The target is a PH domain-containing protein from Cryobacterium.

Target sequence: MTHNAEDEEILKQWIRRLSQALQIVDLEVDNDLILTVAGEAAHAVSPTAAPITTFMVGYAAGLAATNSEVTSRTAVARAADVVIAVCQKPENEHPDTTGWVNTAQ

Starting nanobody, numbered sequentially along the chain: QVQLQESGGGLVQAGGSLRLSCAASGNISRFYYMGWYRQAPGKEREFVAAILRDGSTDYADSVKGRFTISRDNAKNTVYLQMNSLKPEDTAVYYCASSGTLYWGQGTQVTVSS

In silico complex, binder last:
């Protein structure tokens, strides 16, 4: 790998080929956002968490795009933002308990 | 942790306009997604509009051309300009940040015919 610009072009071509092979017609991949998610997960948990977390973001975004009026790009940004926030939270503020805590008051 | 407070709701006649505000306690320029949702009595909460970090926007089909989402990063506030309001727009409107992790308490919008 010689330069970031060449690496970006190689990655764009790869994403294009994968999109065709997977029959994904309306996804604009925000590479910097996905790398941010990977980095946050690696720091918060471990390097192994990075690929698993990015996969989970993709899965959640796919479900959301099917079930709502948002574009795939918006669905990815929304799911990624949740995960980034979870990675940055103290452990005692788990997402699935936030609503219950608020309603208990 | 981000606190959200919606305001600007009220009673308005059909065809009228309202501007909702969602004031955040933190720096909203860091969020990749902020959105507006609404919930009418007896119905599920539904997506209305979103604004992404790069300024791009997305809208539910039912509000396209009538509603505009925007933000002012200096004021840590997201807005929903609602024009040409219809009785079907009657709902409690919620803003969401950090994806849908944090929600405000909502503001009531009532559109009379």
């Amino acid at each position: 790998m010689t330069h970031n610009a060449e690496d970006e072009e190689i990655l764009k071509q790869w994403i294009r080929r994968l999109s065709q092979a997977l029959q994904i017609v309306d996804l604009e991949v925000d590479n910097d956002l996905i790398l941010t998610v990977a980095g946050e997960a690696a720091h918060a948990v471990s390097p192994t968490a990075a690929p698993i977390t990015t996969f989970m973001v993709g899965y959640a975004a796919g479900l959301a795009a099917t079930n709502s009026e948002v574009t795939s790009r918006t669905a990815v940004a929304r799911a990624a933002d949740v995960v980034i926030a979870v990675c940055q939270k103290p452990e005692n503020e788990h997402p699935d308990t936030t609503g219950w805590v608020n309603t208990a008051q | 942790q981000v606190q959200l407070q919606e305001s600007g709701g009220g009673l308005v006649q059909a065809g009228g306009s309202l501007r909702l505000s969602c004031a955040a306690s933190g720096n909203i320029s860091r969020f990749y997604y902020m959105g507006w949702y609404r919930q009418a009595p007896g119905k599920e909460r539904e997506f209305v509009a979103a604004i992404l970090r790069d300024g791009s926007t997305d809208y539910a089909d039912s509000v396209k051309g009538r509603f505009t989402i925007s933000r002012d990063n200096a004021k840590n506030t997201v807005y929903l300009q609602m024009n040409s309001l219809k009785p079907e727009d009657t709902a409690v409107y919620y803003c969401a940040s950090s994806g849908t992790l944090y929600w405000g308490q909502g503001t009531q919008v009532t559109v009379s015919s």

All structures and binding effects described here were computed, not measured.

The first variant changed the binder's serine 56 to tyrosine in CDR2 and was computed to be favorable. Serine had hydrogen-bonded to target Arg73. The tyrosine lay against that arginine and hydrogen-bonded to target Thr71, so its longer reach probably helped. This variant became the incumbent.

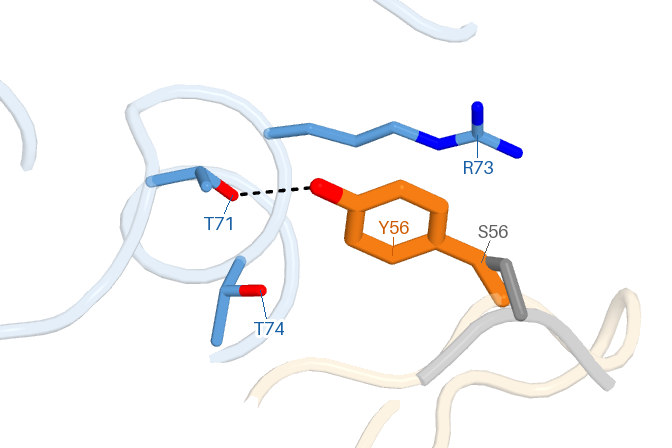
Serine 56 to tyrosine near target Thr71, Arg73 and Thr74, with the old side chain gray, the new one orange and target residues blue. Here and below, any dashes link polar atoms that lie close in one sampled model; the text goes by what most predictions agree on, which may be fewer bonds.

Mutating threonine 100 to glycine in CDR3 was computed to be unfavorable. The threonine had rested on target Arg78, whereas glycine only grazed target Asn102. Binder Leu101 gained contact with target Val82, but binder Gly99 lost its backbone hydrogen bond to target Asp81.

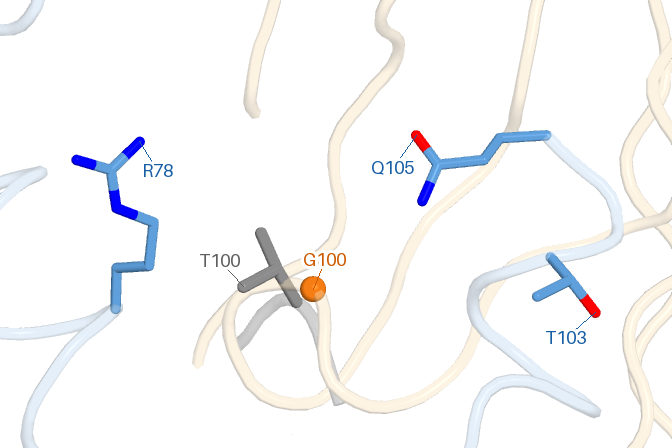
Threonine 100 to glycine near target Arg78, Thr103 and Gln105.

Next door, glycine 99 to alanine gave an unfavorable prediction. Alanine met target Arg78 and nearby binder residues gained contacts, but the backbone hydrogen bonds from binder positions 33 and 99 to target Asp81 disappeared. Even a methyl group may have crowded this spot.

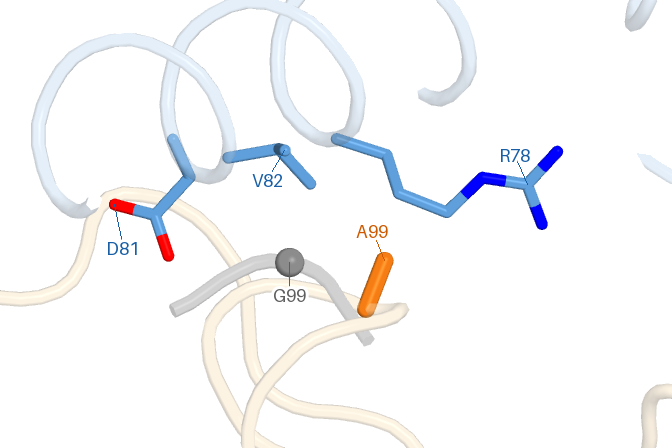
Glycine 99 to alanine near target Arg78, Asp81 and Val82.

Tyrosine 56 to threonine with aspartate 58 to tyrosine, both in CDR2, was computed to be strongly unfavorable. No reliable binding arrangement emerged. The pair removed the ring on target Arg73 and the carboxylate at target Thr71 and Thr74; either loss could have mattered.

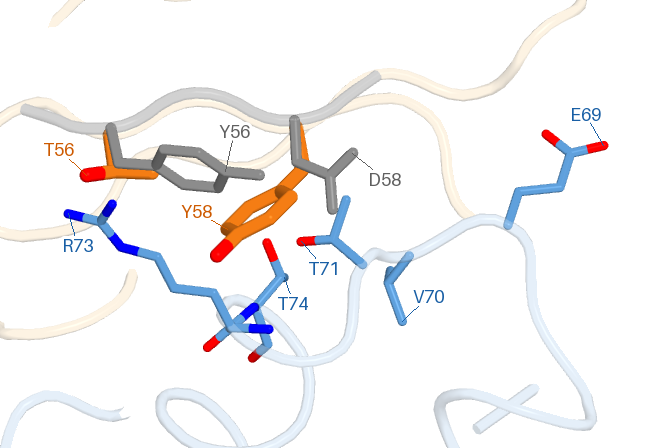
Tyrosine 56 to threonine and aspartate 58 to tyrosine, overlaid on the earlier pose near target Thr71, Arg73 and Thr74.

In CDR3, serine 98 to arginine with threonine 100 to glycine was computed to be favorable. Serine had offered a backbone hydrogen bond to target Asp81. Arginine formed a salt bridge there, packed against target Ala85 and hydrogen-bonded to target Gln88. Binder Gly100 made no lasting contact and had been unfavorable alone, so the arginine probably supplied the gain. Both mutations entered the incumbent.

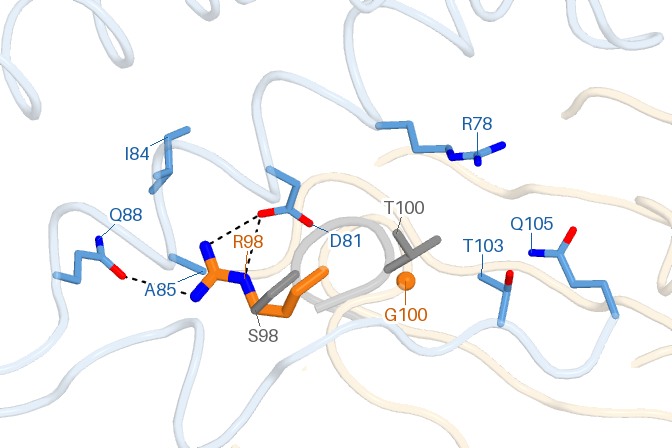
Serine 98 to arginine and threonine 100 to glycine near target Arg78, Asp81, Ala85 and Gln88.

A CDR3 variant combining leucine 101 to isoleucine and tyrosine 102 to aspartate was predicted to be unfavorable. Isoleucine kept leucine's contact with target Val82 and added Pro95, while neither residue at binder position 102 engaged the target steadily. Binder Arg98 lost its salt bridge to target Asp81, a plausible cause that could not be assigned to either mutation.

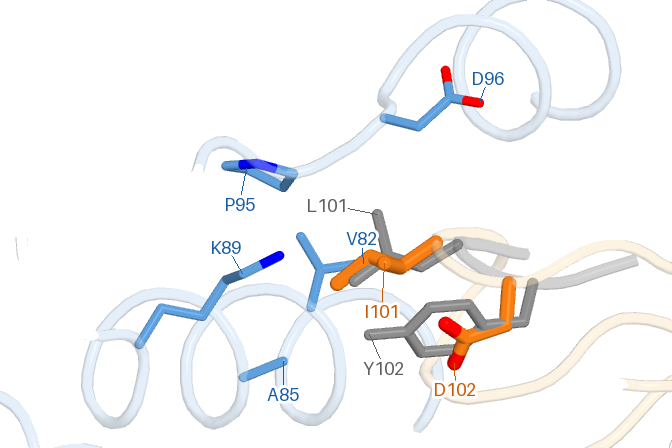
Leucine 101 to isoleucine and tyrosine 102 to aspartate near target Val82, Lys89 and Pro95.

For leucine 52 to tyrosine in CDR2, the computed effect was strongly unfavorable. Leucine had nestled against target Arg73, Thr74 and Ala77, and the variant could not be placed with confidence. The larger ring probably did not fit against this helix.

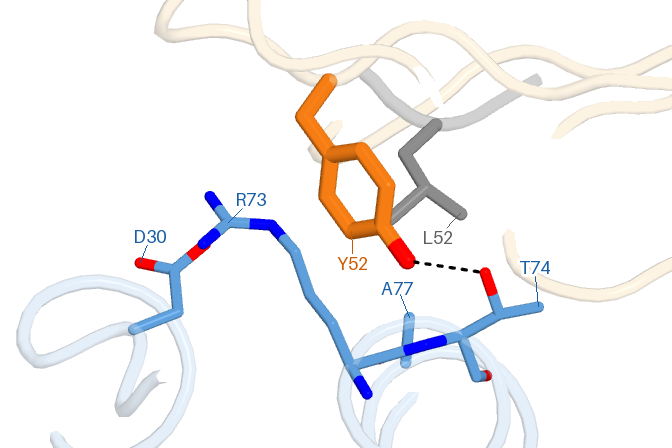
Leucine 52 to tyrosine near target Arg73, Thr74 and Ala77.

Changing aspartate 58 to asparagine was computed to be unfavorable. The amide kept the hydrogen bonds to target Thr71 and Thr74 and added contact with Val70, so the contacts did not explain the result. A charged carboxylate may simply have accepted those bonds more strongly.

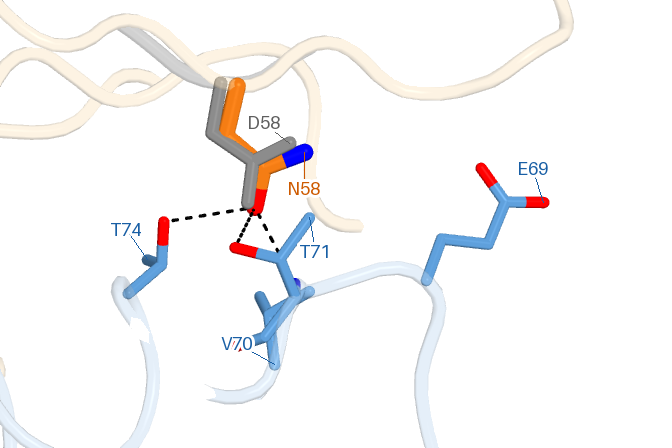
Aspartate 58 to asparagine near target Val70, Thr71 and Thr74.

Tyrosine 33 to phenylalanine in CDR1, together with arginine 98 to asparagine, produced a strongly unfavorable prediction. Phenylalanine preserved the contacts with target Thr74, Arg78 and Asp81. Asparagine touched only target Ala85, giving up the salt bridge to Asp81 and the hydrogen bond to Gln88, which made it the likelier cause.

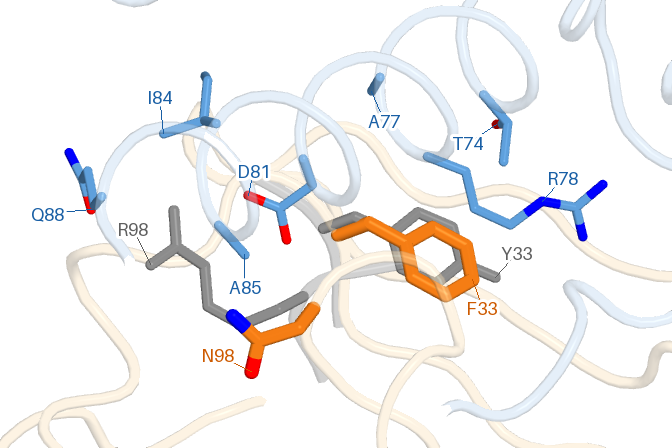
Tyrosine 33 to phenylalanine and arginine 98 to asparagine near target Arg78, Asp81, Ala85 and Gln88.

The mutation of glycine 99 to aspartate was computed to be strongly unfavorable. Glycine had only brushed the target, while aspartate packed against target Arg78 and Val82 and formed a salt bridge with the former. As with alanine, however, binder Tyr33 lost its backbone hydrogen bond to target Asp81, suggesting that a side chain here disturbed the fit.

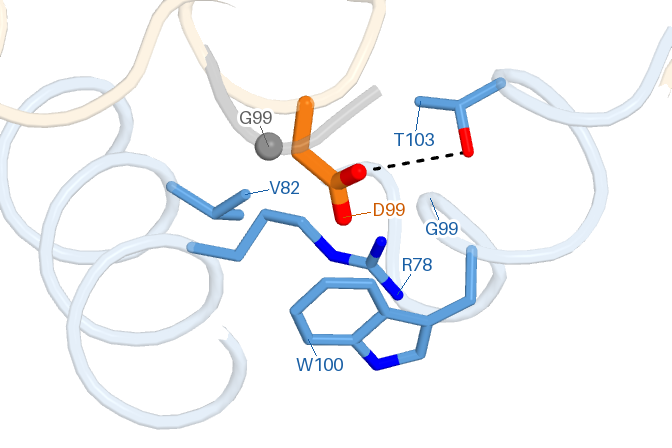
Glycine 99 to aspartate near target Arg78, Val82 and Trp100.

Another variant paired arginine 30 to lysine in CDR1 with arginine 98 to asparagine, and its computed effect was strongly unfavorable. Binder position 30 gave up only a glancing contact with target Gln88. Asn98 again reached only target Ala85, strengthening the inference that the binder needed arginine's length and charge there.

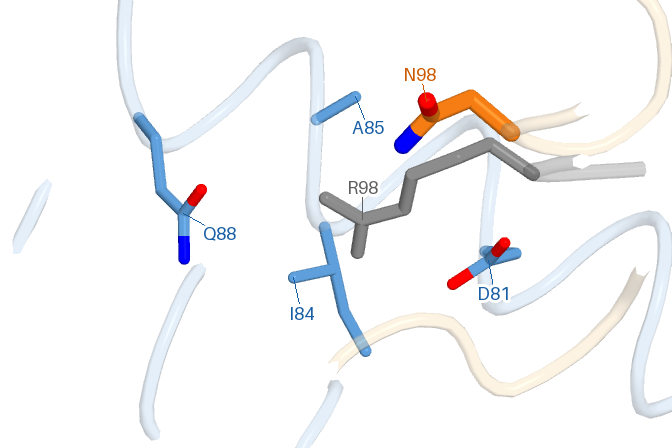
Arginine 98 to asparagine near target Asp81, Ala85 and Gln88.

Leucine 52 to valine with tyrosine 56 to glutamine was also computed to be strongly unfavorable. The shorter valine kept target Thr74 and Ala77 but lost Arg73. Glutamine packed against and hydrogen-bonded to target Arg73, yet lacked tyrosine's bond to Thr71. Thinner hydrophobic cover over this patch may have been responsible, though the mutations were not separated.

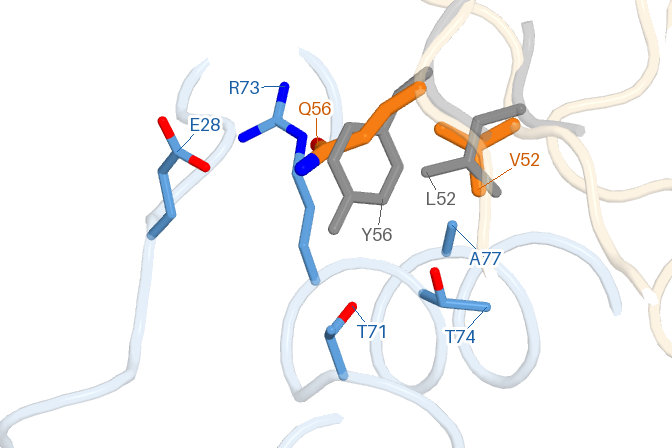
Leucine 52 to valine and tyrosine 56 to glutamine near target Thr71, Arg73, Thr74 and Ala77.

With tyrosine 32 to lysine in CDR1 and leucine 52 to aspartate, the prediction was strongly unfavorable, and no dependable complex was modelled. The tyrosine had packed against target Leu33, Asp81 and Ile84, and the leucine against target Arg73, Thr74 and Ala77. Charged replacements probably suited these partly nonpolar surfaces poorly.

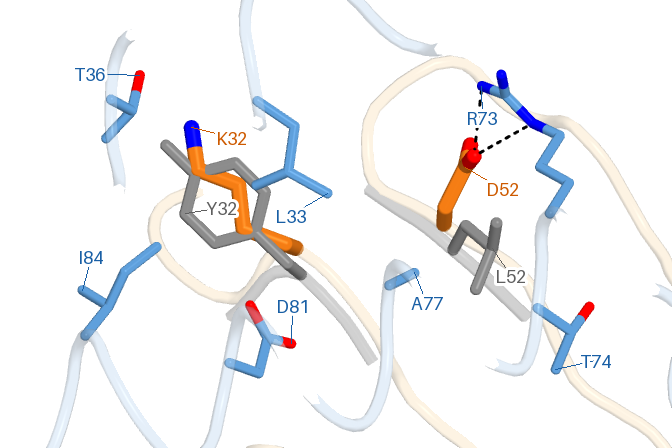
Tyrosine 32 to lysine and leucine 52 to aspartate near target Leu33, Arg73, Ala77 and Ile84.

Combining tyrosine 56 to isoleucine with arginine 98 to tyrosine was computed to be strongly unfavorable. The variant's position on the target was uncertain. Isoleucine had no hydroxyl for target Thr71 and tyrosine no positive charge for target Asp81, so either could have contributed.

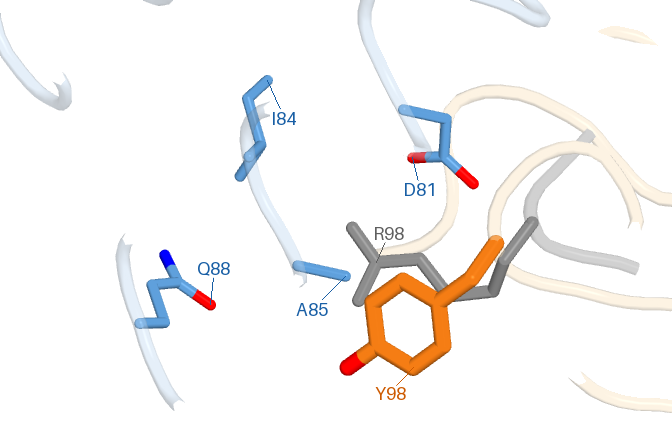
Arginine 98 to tyrosine near target Asp81, Ala85 and Gln88.

On its own, tyrosine 33 to phenylalanine was computed to be about neutral, and the incumbent stayed. The residue lost some packing with target Asp81 but kept its backbone hydrogen bond there and its contacts with target Thr74 and Arg78. The hydroxyl appeared dispensable, which pointed again to Asn98 in the earlier pairing.

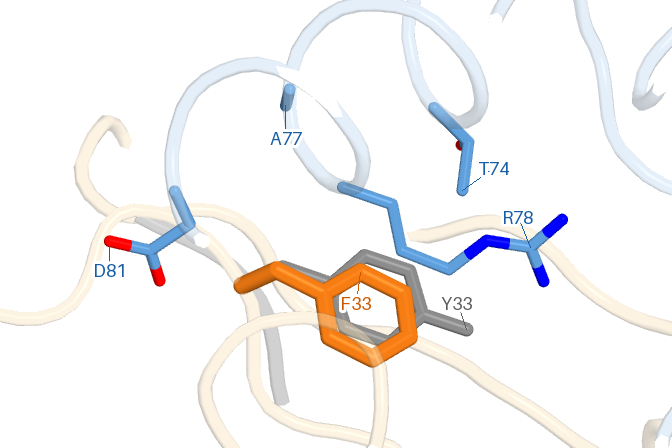
Tyrosine 33 to phenylalanine near target Thr74, Arg78 and Asp81.

Arginine 53 to lysine in CDR2, with leucine 101 to tyrosine, was computed to be favorable. Neither residue at binder position 53 held a steady contact. Leucine had touched target Val82, whereas tyrosine spread across target Ala85, Val86, Lys89, His94 and Pro95 and made a backbone-to-backbone hydrogen bond with Asp96. This broader packing probably outweighed the loss of binder Tyr37's hydrogen bond to target Arg78, although the tyrosine mutation was not tested alone. Both mutations joined the incumbent.

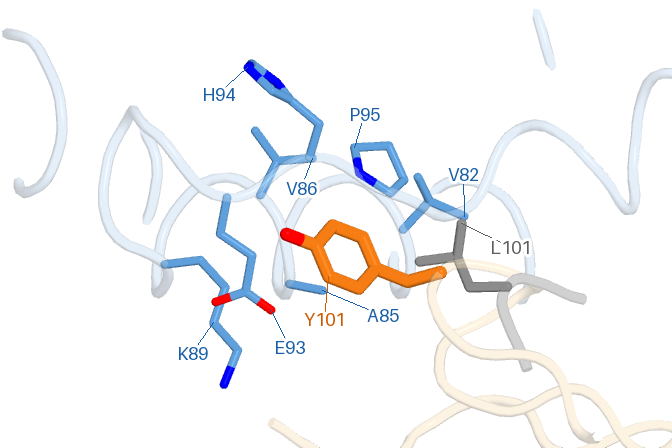
Leucine 101 to tyrosine near target Ala85, Val86, Lys89, His94 and Pro95.

Aspartate 58 to arginine with tyrosine 101 to glycine was computed to be strongly unfavorable. It yielded no trustworthy pose. Arginine could not replace the hydrogen-bond acceptor at target Thr71 and Thr74, and glycine removed the ring between the target's helix and loop. Their separate costs remained unknown.

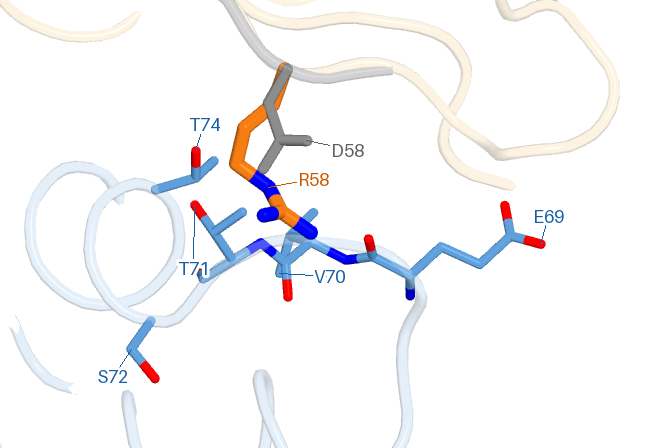
Aspartate 58 to arginine, overlaid on the earlier pose near target Val70, Thr71 and Thr74.

The best design carried Lys53, Tyr56, Arg98, Gly100 and Tyr101. It was computed to be far more favorable than the start, with a confidently modelled interface.

Final nanobody: QVQLQESGGGLVQAGGSLRLSCAASGNISRFYYMGWYRQAPGKEREFVAAILKDGYTDYADSVKGRFTISRDNAKNTVYLQMNSLKPEDTAVYYCASRGGYYWGQGTQVTVSS

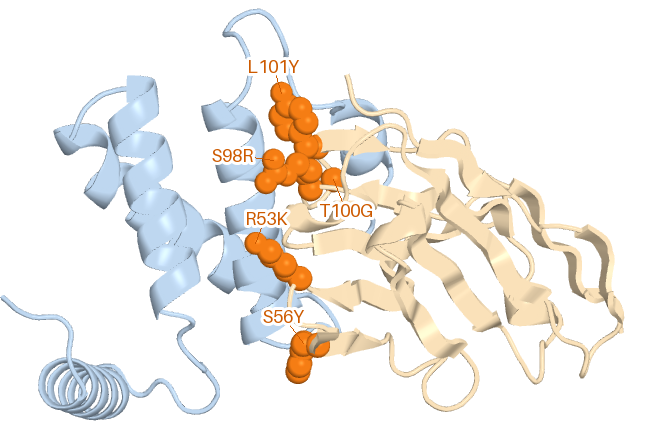
The final complex, with the target pale blue, the binder pale orange and side chains that differ from the start as orange spheres.

Overall, the predictions favored a binder that followed the target helix from Arg73 to Gln88 and gripped the loops at both ends. Around target Thr71 to Ala77, they favored a medium hydrophobic leucine at binder position 52, tyrosine at 56 and aspartate at 58. Binder Asp54 formed a salt bridge with target Arg73 but was never varied. Around target Asp81, the preferred binder residues were aromatics at 32 and 33, whose backbones bonded to it, and a long, positive arginine at 98. Tyrosine at binder position 101 filled the space between target Ala85 and Pro95.

The predictions argued against a side chain at binder position 99, even one forming a salt bridge, against a bulky ring at 52, and against removing the charge at 58 or 98. Evidence for Tyr32, Arg98 and Tyr101 came only from paired mutations, and neither Lys53 nor Gly100 showed a predicted benefit of its own.